The target is a PilZ domain-containing protein from Bdellovibrionales: MNKANSAFEDKGYFRRQYPRRAMKRKIGILCDGTYFVCESGEIGEGGMSIVTDYVLTEGHEVVVSFQVPGGDFVFLRGVVRSTQKKEGDHKVTHGLSFNQIAFSTKRQIRAFVSARTQSELN

The starting design is a 69-residue minibinder: QKKLTAKEATKEGLKVVEEKMKAAKEKTAAVAYEILGLAYEKIKDLSPKEQTEAFNKLMQTVEKMMKEQ

Backbone model:
Amino acid sequence: MNKANSAFEDKGYFRRQYPRRAMKRKIGILCDGTYFVCESGEIGEGGMSIVTDYVLTEGHEVVVSFQVPGGDFVFLRGVVRSTQKKEGDHKVTHGLSFNQIAFSTKRQIRAFVSARTQSELN
Amino acid sequence: QKKLTAKEATKEGLKVVEEKMKAAKEKTAAVAYEILGLAYEKIKDLSPKEQTEAFNKLMQTVEKMMKEQ
Repeated sequence: MNKANSAFEDKGYFRRQYPRRAMKRKIGILCDGTYFVCESGEIGEGGMSIVTDYVLTEGHEVVVSFQVPGGDFVFLRGVVRSTQKKEGDHKVTHGLSFNQIAFSTKRQIRAFVSARTQSELN
Repeated sequence: QKKLTAKEATKEGLKVVEEKMKAAKEKTAAVAYEILGLAYEKIKDLSPKEQTEAFNKLMQTVEKMMKEQ
């Protein structure tokens, strides 16, 4: 059955078990000896997306920094997991997974994401 | 390596953070990113692993100084 790996291809869908919320903010990135600032897209407890002119290498570690809306300026370690580039767009979107997140940072991200679910549904 | 050790480069980066953050009129996230870029120039010749360790210290200092205003 060609779809035996469909349950496994749901890993992208499965990897997004945590809800996400749009977060379009300037963020700081250190990857492969290069520091730059770019804009974020979405964030959840498990990771985030970034939109950038700089193409990062999948599998490489990153350090990201940003202001959690309504919270603190924080930094996180993560790994580049995906790259998406739309034709006609000079920017790329990278998906990042977070590594070992400090407890307090995880709670701030959860609180930010949860506030969207409640307020935006009302 | 031939110019500065990781410890020396980190000290230079921290000096930049401390001086620029203290001098900043407002300690916004945008100012923090700019200052981190300036401090990064002090550590950019370190190995990637050493850069990550140094940058974490720079970040921690920025976080602290943003809360101290």

The site lies mostly on target strands, where L30, Y35, V63, F73 and F75 offer a hydrophobic surface alongside charged K26, D72 and R77. The binder meets it with helices 2 and 3. Every structure and outcome here reflects a computed view of the interface, not a laboratory measurement. Each variant is made from, and compared with, the best design so far, called the baseline.

## Y40L

Binder Y40, on helix 2, rests against target L30, G33 and Y35 and hydrogen-bonds to the G33 backbone. If only predicted gains in binding are worth keeping, does Y40L qualify?

It doesn't; predicted binding goes down. The variant cannot be reliably placed on the target, perhaps because leucine lacks both the broad ring and the hydroxyl.

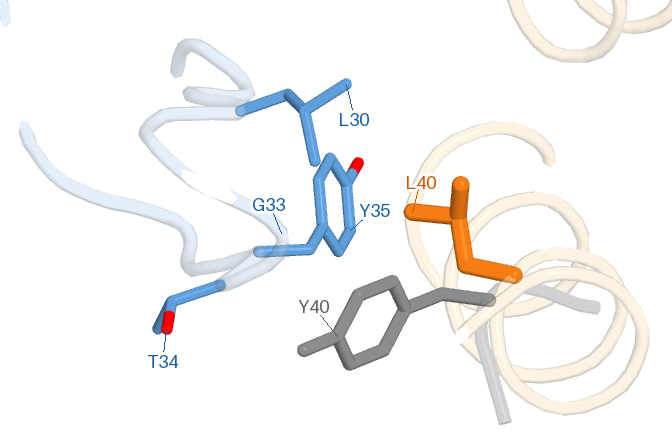
Y40L is shown with the old side chain in gray, the new one in orange, and target L30, G33, T34 and Y35 in blue. Here and below, any dashes link polar atoms that lie close in one sampled model; the text follows the consensus of the predictions, so the two can differ.

## Y33W

Binder Y33, on helix 2, touches target K26, I27, G28, V37, S65 and F73. It hydrogen-bonds to the K26 and S65 backbones, and its own backbone bonds to target Y35. True or false: with Y33W, predicted binding falls below the baseline.

True, it is modelled as weaker. No dependable bound arrangement emerges, suggesting that tryptophan is too bulky for these close surroundings.

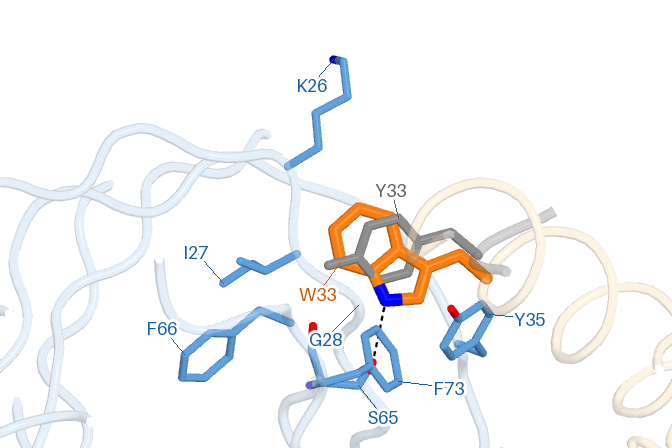
Y33W is shown among target K26, I27, Y35, S65 and F73.

## M59E

Binder M59, on helix 3, lies against target S65, F73 and F75. If you tried M59E, what outcome would you anticipate?

A decline in predicted binding. The binder's placement becomes uncertain, plausibly because burying a carboxylate beside phenylalanines strips it of water without supplying an opposite charge.

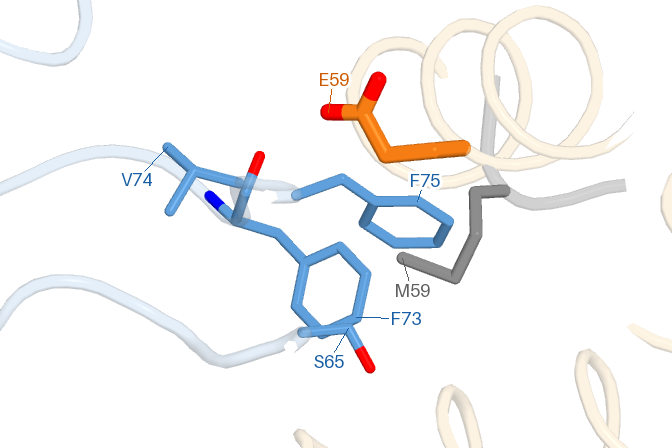
M59E appears beside target S65, F73 and F75.

## Q51W

Binder Q51, on helix 3, touches G33 in a target loop. What is the expected affinity change for Q51W?

A decrease is predicted, and no convincing complex forms. A rigid double ring may fit poorly where flexible glutamine meets the loop.

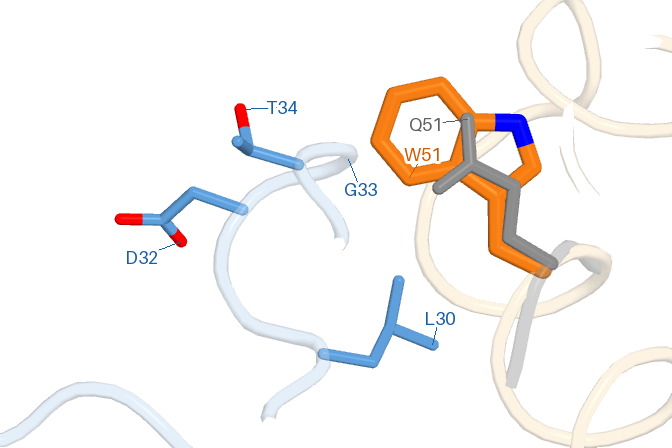
Q51W is laid onto the earlier design's pose, near target L30, D32, G33 and T34.

## Y33H

Binder Y33 still bridges the backbones of target K26 and S65 while touching F73 and other nearby residues. Following Y33H, how does binding compare with the baseline?

It is predicted to be far better, and this variant becomes the baseline. Histidine keeps the hydrogen bond to target K26 and contacts with K26, I27, V37 and F73, but gives up G28, S65 and Y35. Binder L36 now reaches target F73, while binder E63 leaves target F75. The smaller ring may let helix 2 settle more comfortably while preserving a polar anchor.

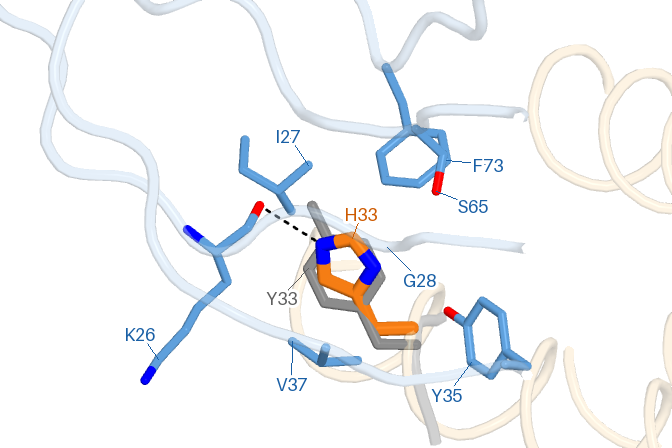
Y33H is shown with target K26, I27, V37, S65 and F73.

## Q51D

Binder Q51 remains against target G33. With a budget only for predicted improvements, does Q51D make the cut?

No; predicted binding drops sharply, leaving no trustworthy bound position. Aspartate is shorter and may bring its charge too near the loop's backbone oxygens. Together with Q51W, this suggests that glutamine's slim, neutral side chain suits the spot.

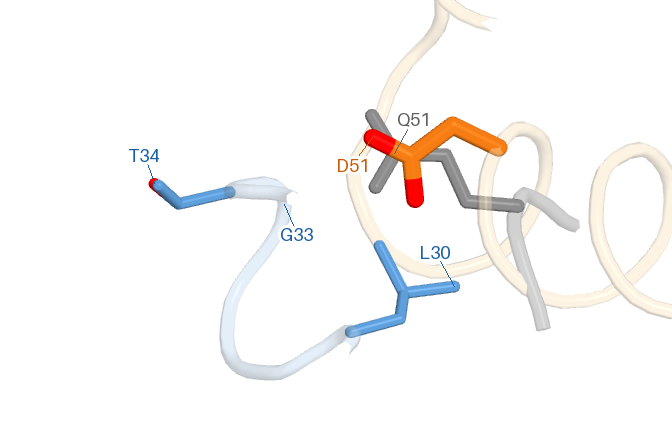
Q51D appears near target L30, G33 and T34.

## F55H

Binder F55, on helix 3, nestles against target L30, Y35 and V63. True or false: F55H is expected to bind less well than the baseline.

True, computed binding weakens. Histidine keeps L30 and Y35 but loses V63, and binder Y40 slips from target L30 and G33. Disturbing that neighboring tyrosine may be part of the cost.

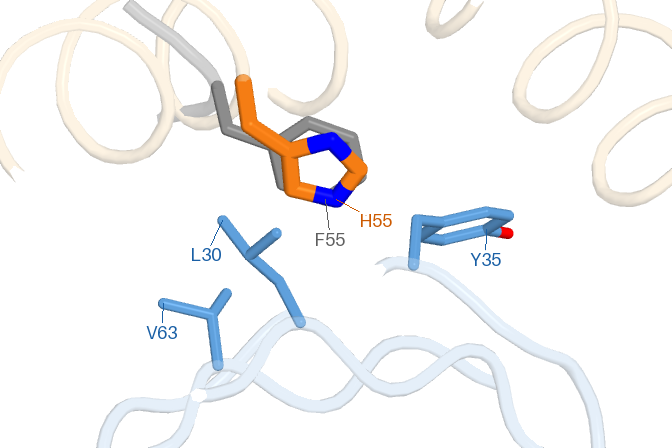
F55H is shown against target L30, Y35 and V63.

## T52K

Binder T52, on helix 3, only grazes target L30, V63 and R77. What would you anticipate from T52K?

Predicted binding declines. Lysine forms a salt bridge with target E61 but also approaches the positive R77. Binder L36 gains target Y35, while binder K67 loses its salt bridge to target D72. The repulsion and the lost pairing may outweigh the gains.

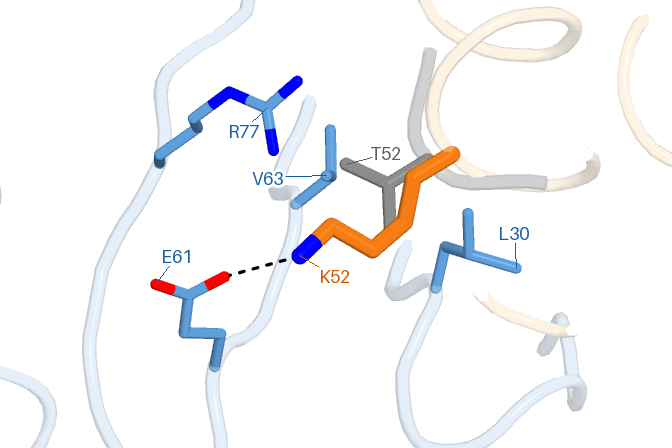
T52K appears with target L30, E61, V63 and R77.

## F55D

The ring of binder F55 still meets target L30, Y35 and V63. How should affinity change with F55D?

The prediction shows no change to speak of, so F55 stays. Aspartate touches only target L30; binder Y40 loses target T34, and binder Q51 loses target G33. However, binder L36 and E63 gain target Y35 and F75, respectively, and binder N56 hydrogen-bonds to target R77. These gains may compensate, though the contacts do not fully explain why aspartate fares better than histidine.

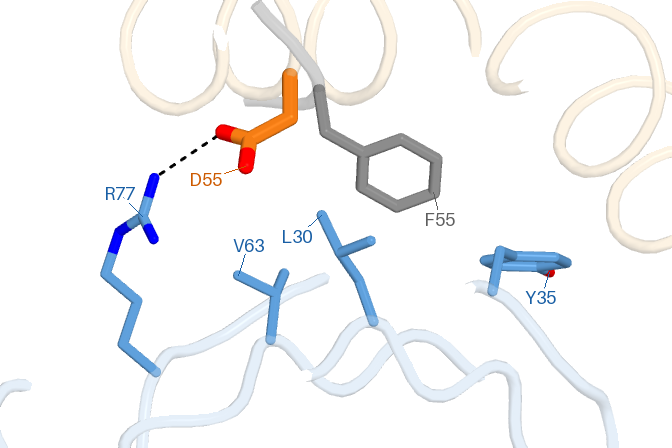
F55D is shown with target L30, Y35, V63 and R77.

## Y40L alongside H33

Binder Y40 now contacts target L30, G33, T34 and Y35, with its hydrogen bond to G33 intact. Following Y40L, how does the binder compare with this baseline?

It is predicted to bind far worse. Leucine reaches only target Y35, and binder Q51 loses target G33. A new hydrogen bond from binder H33 to target Y35 does not rescue it. Tyrosine's reach and hydroxyl seem to secure the loop in both backgrounds.

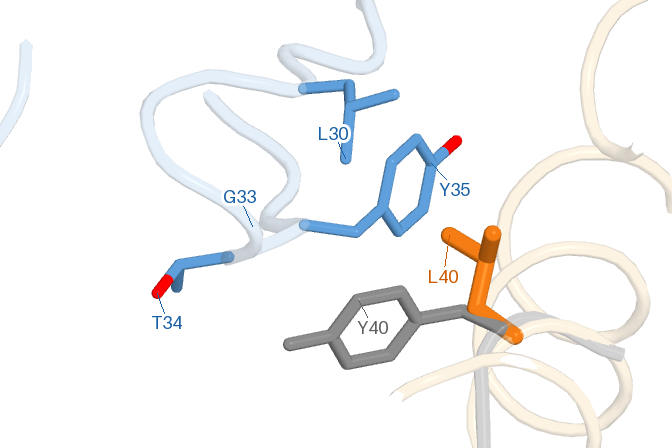
Y40L appears beside target L30, G33, T34 and Y35.

## K67E

Binder K67, near the end of helix 3, touches target D72 and forms a salt bridge with it. Does K67E qualify as a predicted improvement?

It doesn't; modelled binding falls steeply. Glutamate puts a negative charge near D72, likely turning attraction into repulsion.

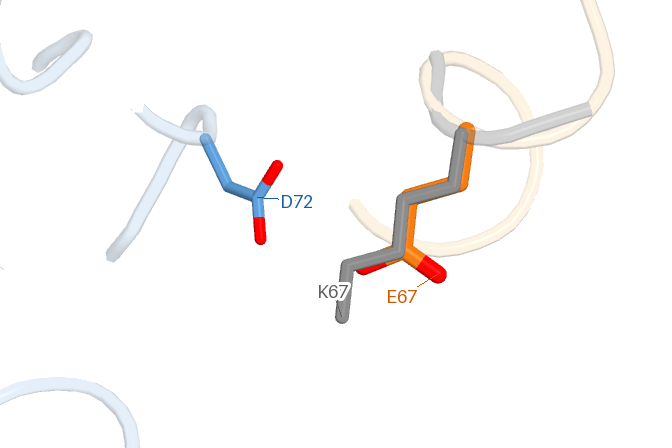
K67E is shown with target D72.

## M66A

Binder M66, on helix 3, leans on target F73. True or false: M66A leaves predicted binding weaker than the baseline.

True, and by a wide margin. The modelled complex becomes unreliable, probably because alanine is too short to cover its side of the F73 ring.

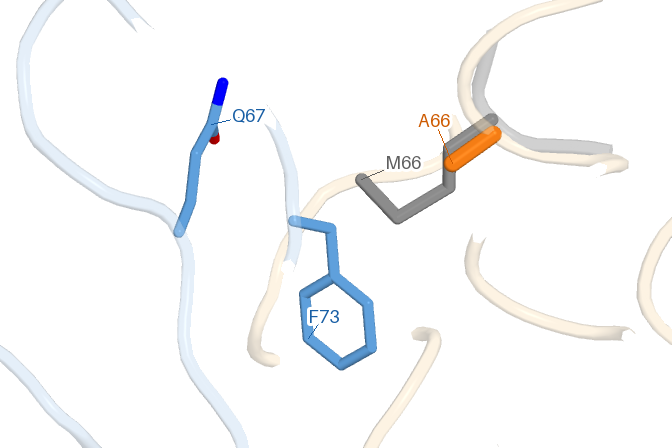
M66A appears near target Q67 and F73.

## A29I

Binder A29 meets target F73 from helix 2. If you tried A29I, what would you expect?

A large decline in predicted binding, with no well-defined placement. Isoleucine is more hydrophobic, but its branched side chain probably crowds a gap sized for a methyl group.

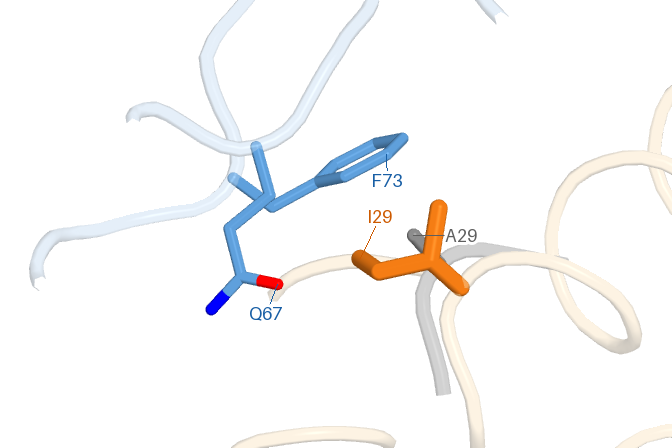
A29I is shown beside target Q67 and F73.

## N56I

Binder N56, on helix 3, makes only glancing contact with target V63, F75 and R77. What affinity change is expected for N56I?

An increase is predicted, and the replacement joins H33 in the baseline. Isoleucine presses against all three, and binder E63 regains target F75, although binder K67 loses its salt bridge to target D72. A nonpolar side chain likely fills this largely greasy patch better than an amide.

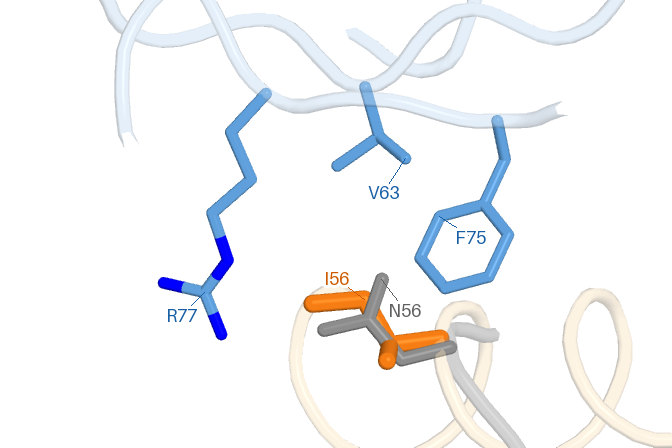
N56I appears with target V63, F75 and R77.

## A30D

Binder A30, on helix 2, has no consistent contact with the target. After A30D, how does binding compare with the baseline?

It is predicted to be comparable, so A30 stays. Aspartate forms a salt bridge with target K26, and binder K67 pairs with target D72 again, but the backbone of binder H33 loses its hydrogen bond to target Y35. These changes may cancel, since exposed salt bridges compete with water and often add little.

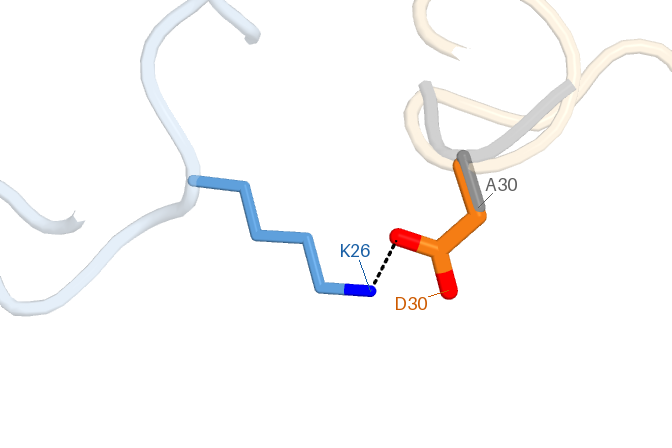
A30D is shown with target K26.

## H33F

Binder H33 touches target K26, I27 and F73, with hydrogen bonds to the K26 backbone and, through its own backbone, to Y35. True or false: H33F is predicted to bind less well than the baseline.

True. Phenylalanine adds contacts with target G28, V37 and S65, and binder F55 regains target V63, yet the K26 hydrogen bond disappears. A compact ring that makes this bond appears more valuable than wider contact.

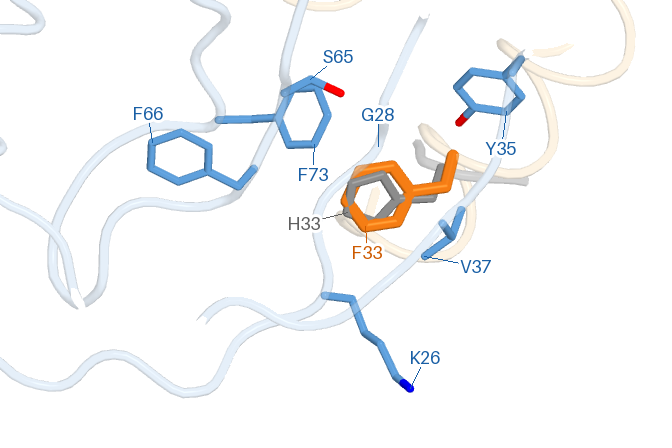
H33F appears among target K26, G28, Y35, V37, S65 and F73.

## Q60V

Binder Q60, on helix 3, rests on target F75. What outcome would you anticipate for Q60V?

Essentially no change in predicted binding, so Q60 stays. Valine also touches F75, suggesting that this contact does not need the amide.

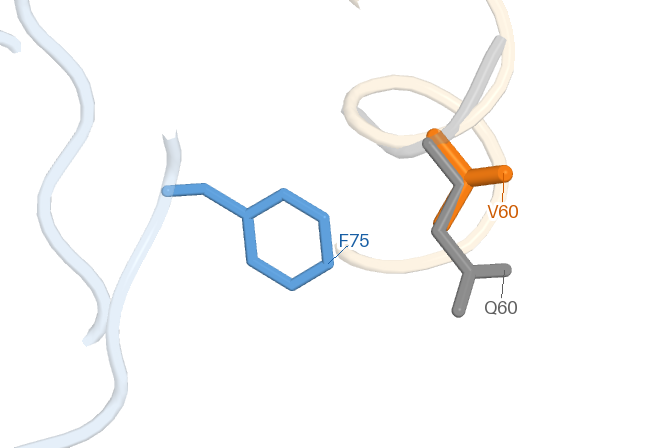
Q60V is shown beside target F75.

## M59A

Binder M59 now lies against target V63, S65 and F75. What is the expected affinity change for M59A?

Computed affinity increases, and the replacement enters the baseline. Alanine touches only target F75, while binder F55 regains target V63. Removing bulk without adding glutamate's charge may let helix 3 sit more snugly on the strands.

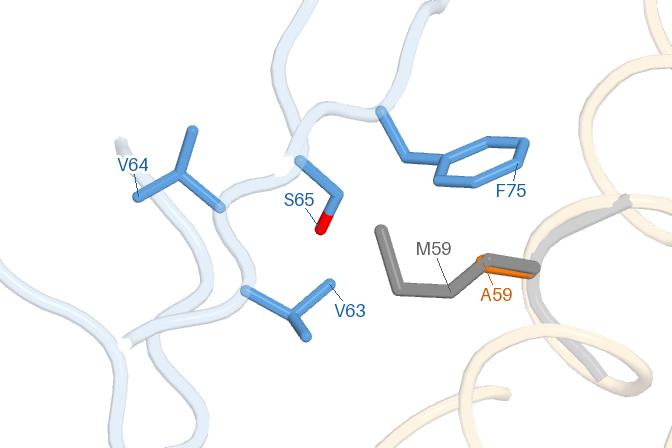
M59A appears with target V63, S65 and F75.

## Q60M

Binder Q60 still contacts target F75. Following Q60M, how does the binder compare with the baseline?

It is predicted to bind comparably, and Q60 is retained. Methionine keeps the F75 contact, as valine does, so this position seems tolerant.

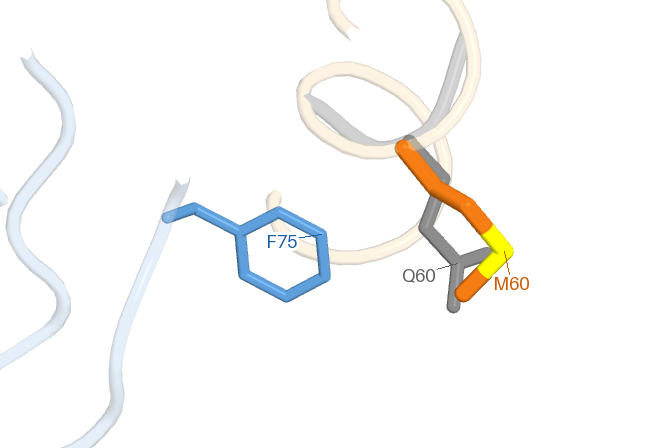
Q60M is shown beside target F75.

## What this target favors

The best design overall carries Y33H/N56I/M59A. It has a confidently modelled interface and is predicted to bind far better than the start.

Its sequence is: QKKLTAKEATKEGLKVVEEKMKAAKEKTAAVAHEILGLAYEKIKDLSPKEQTEAFIKLAQTVEKMMKEQ

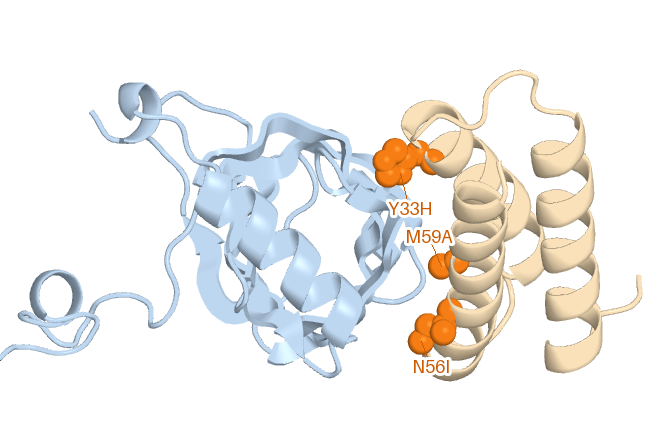
The final complex shows the target in pale blue and the binder in pale orange, with side chains that differ from the start as orange spheres.

The predictions favor a close fit around target F73 and F75. Binder A29, A32, H33, L36, V62 and M66 surround F73, with a small side chain preferred at 29 and a long hydrophobic one at 66. At binder position 33, compact histidine bonded to the target K26 backbone is favored over larger rings. Near target F75, the preference is for hydrophobic isoleucine at binder position 56 and small, uncharged alanine at 59, while 60 is permissive.

At the target's G33 loop, the predictions favor binder Y40, with its ring and hydroxyl, and slim, neutral Q51. Binder position 67 does better with lysine than glutamate opposite target D72. Binder position 55 is less clear, accepting phenylalanine or aspartate more readily than histidine.

The changes to avoid in the binder are extra bulk at 29, 33 or 51, shortening at 40 or 66, negative charge at 51, 59 or 67, and positive charge at 52, beside target R77. On this surface, a well-sized side chain appears to matter more than an added contact or salt bridge.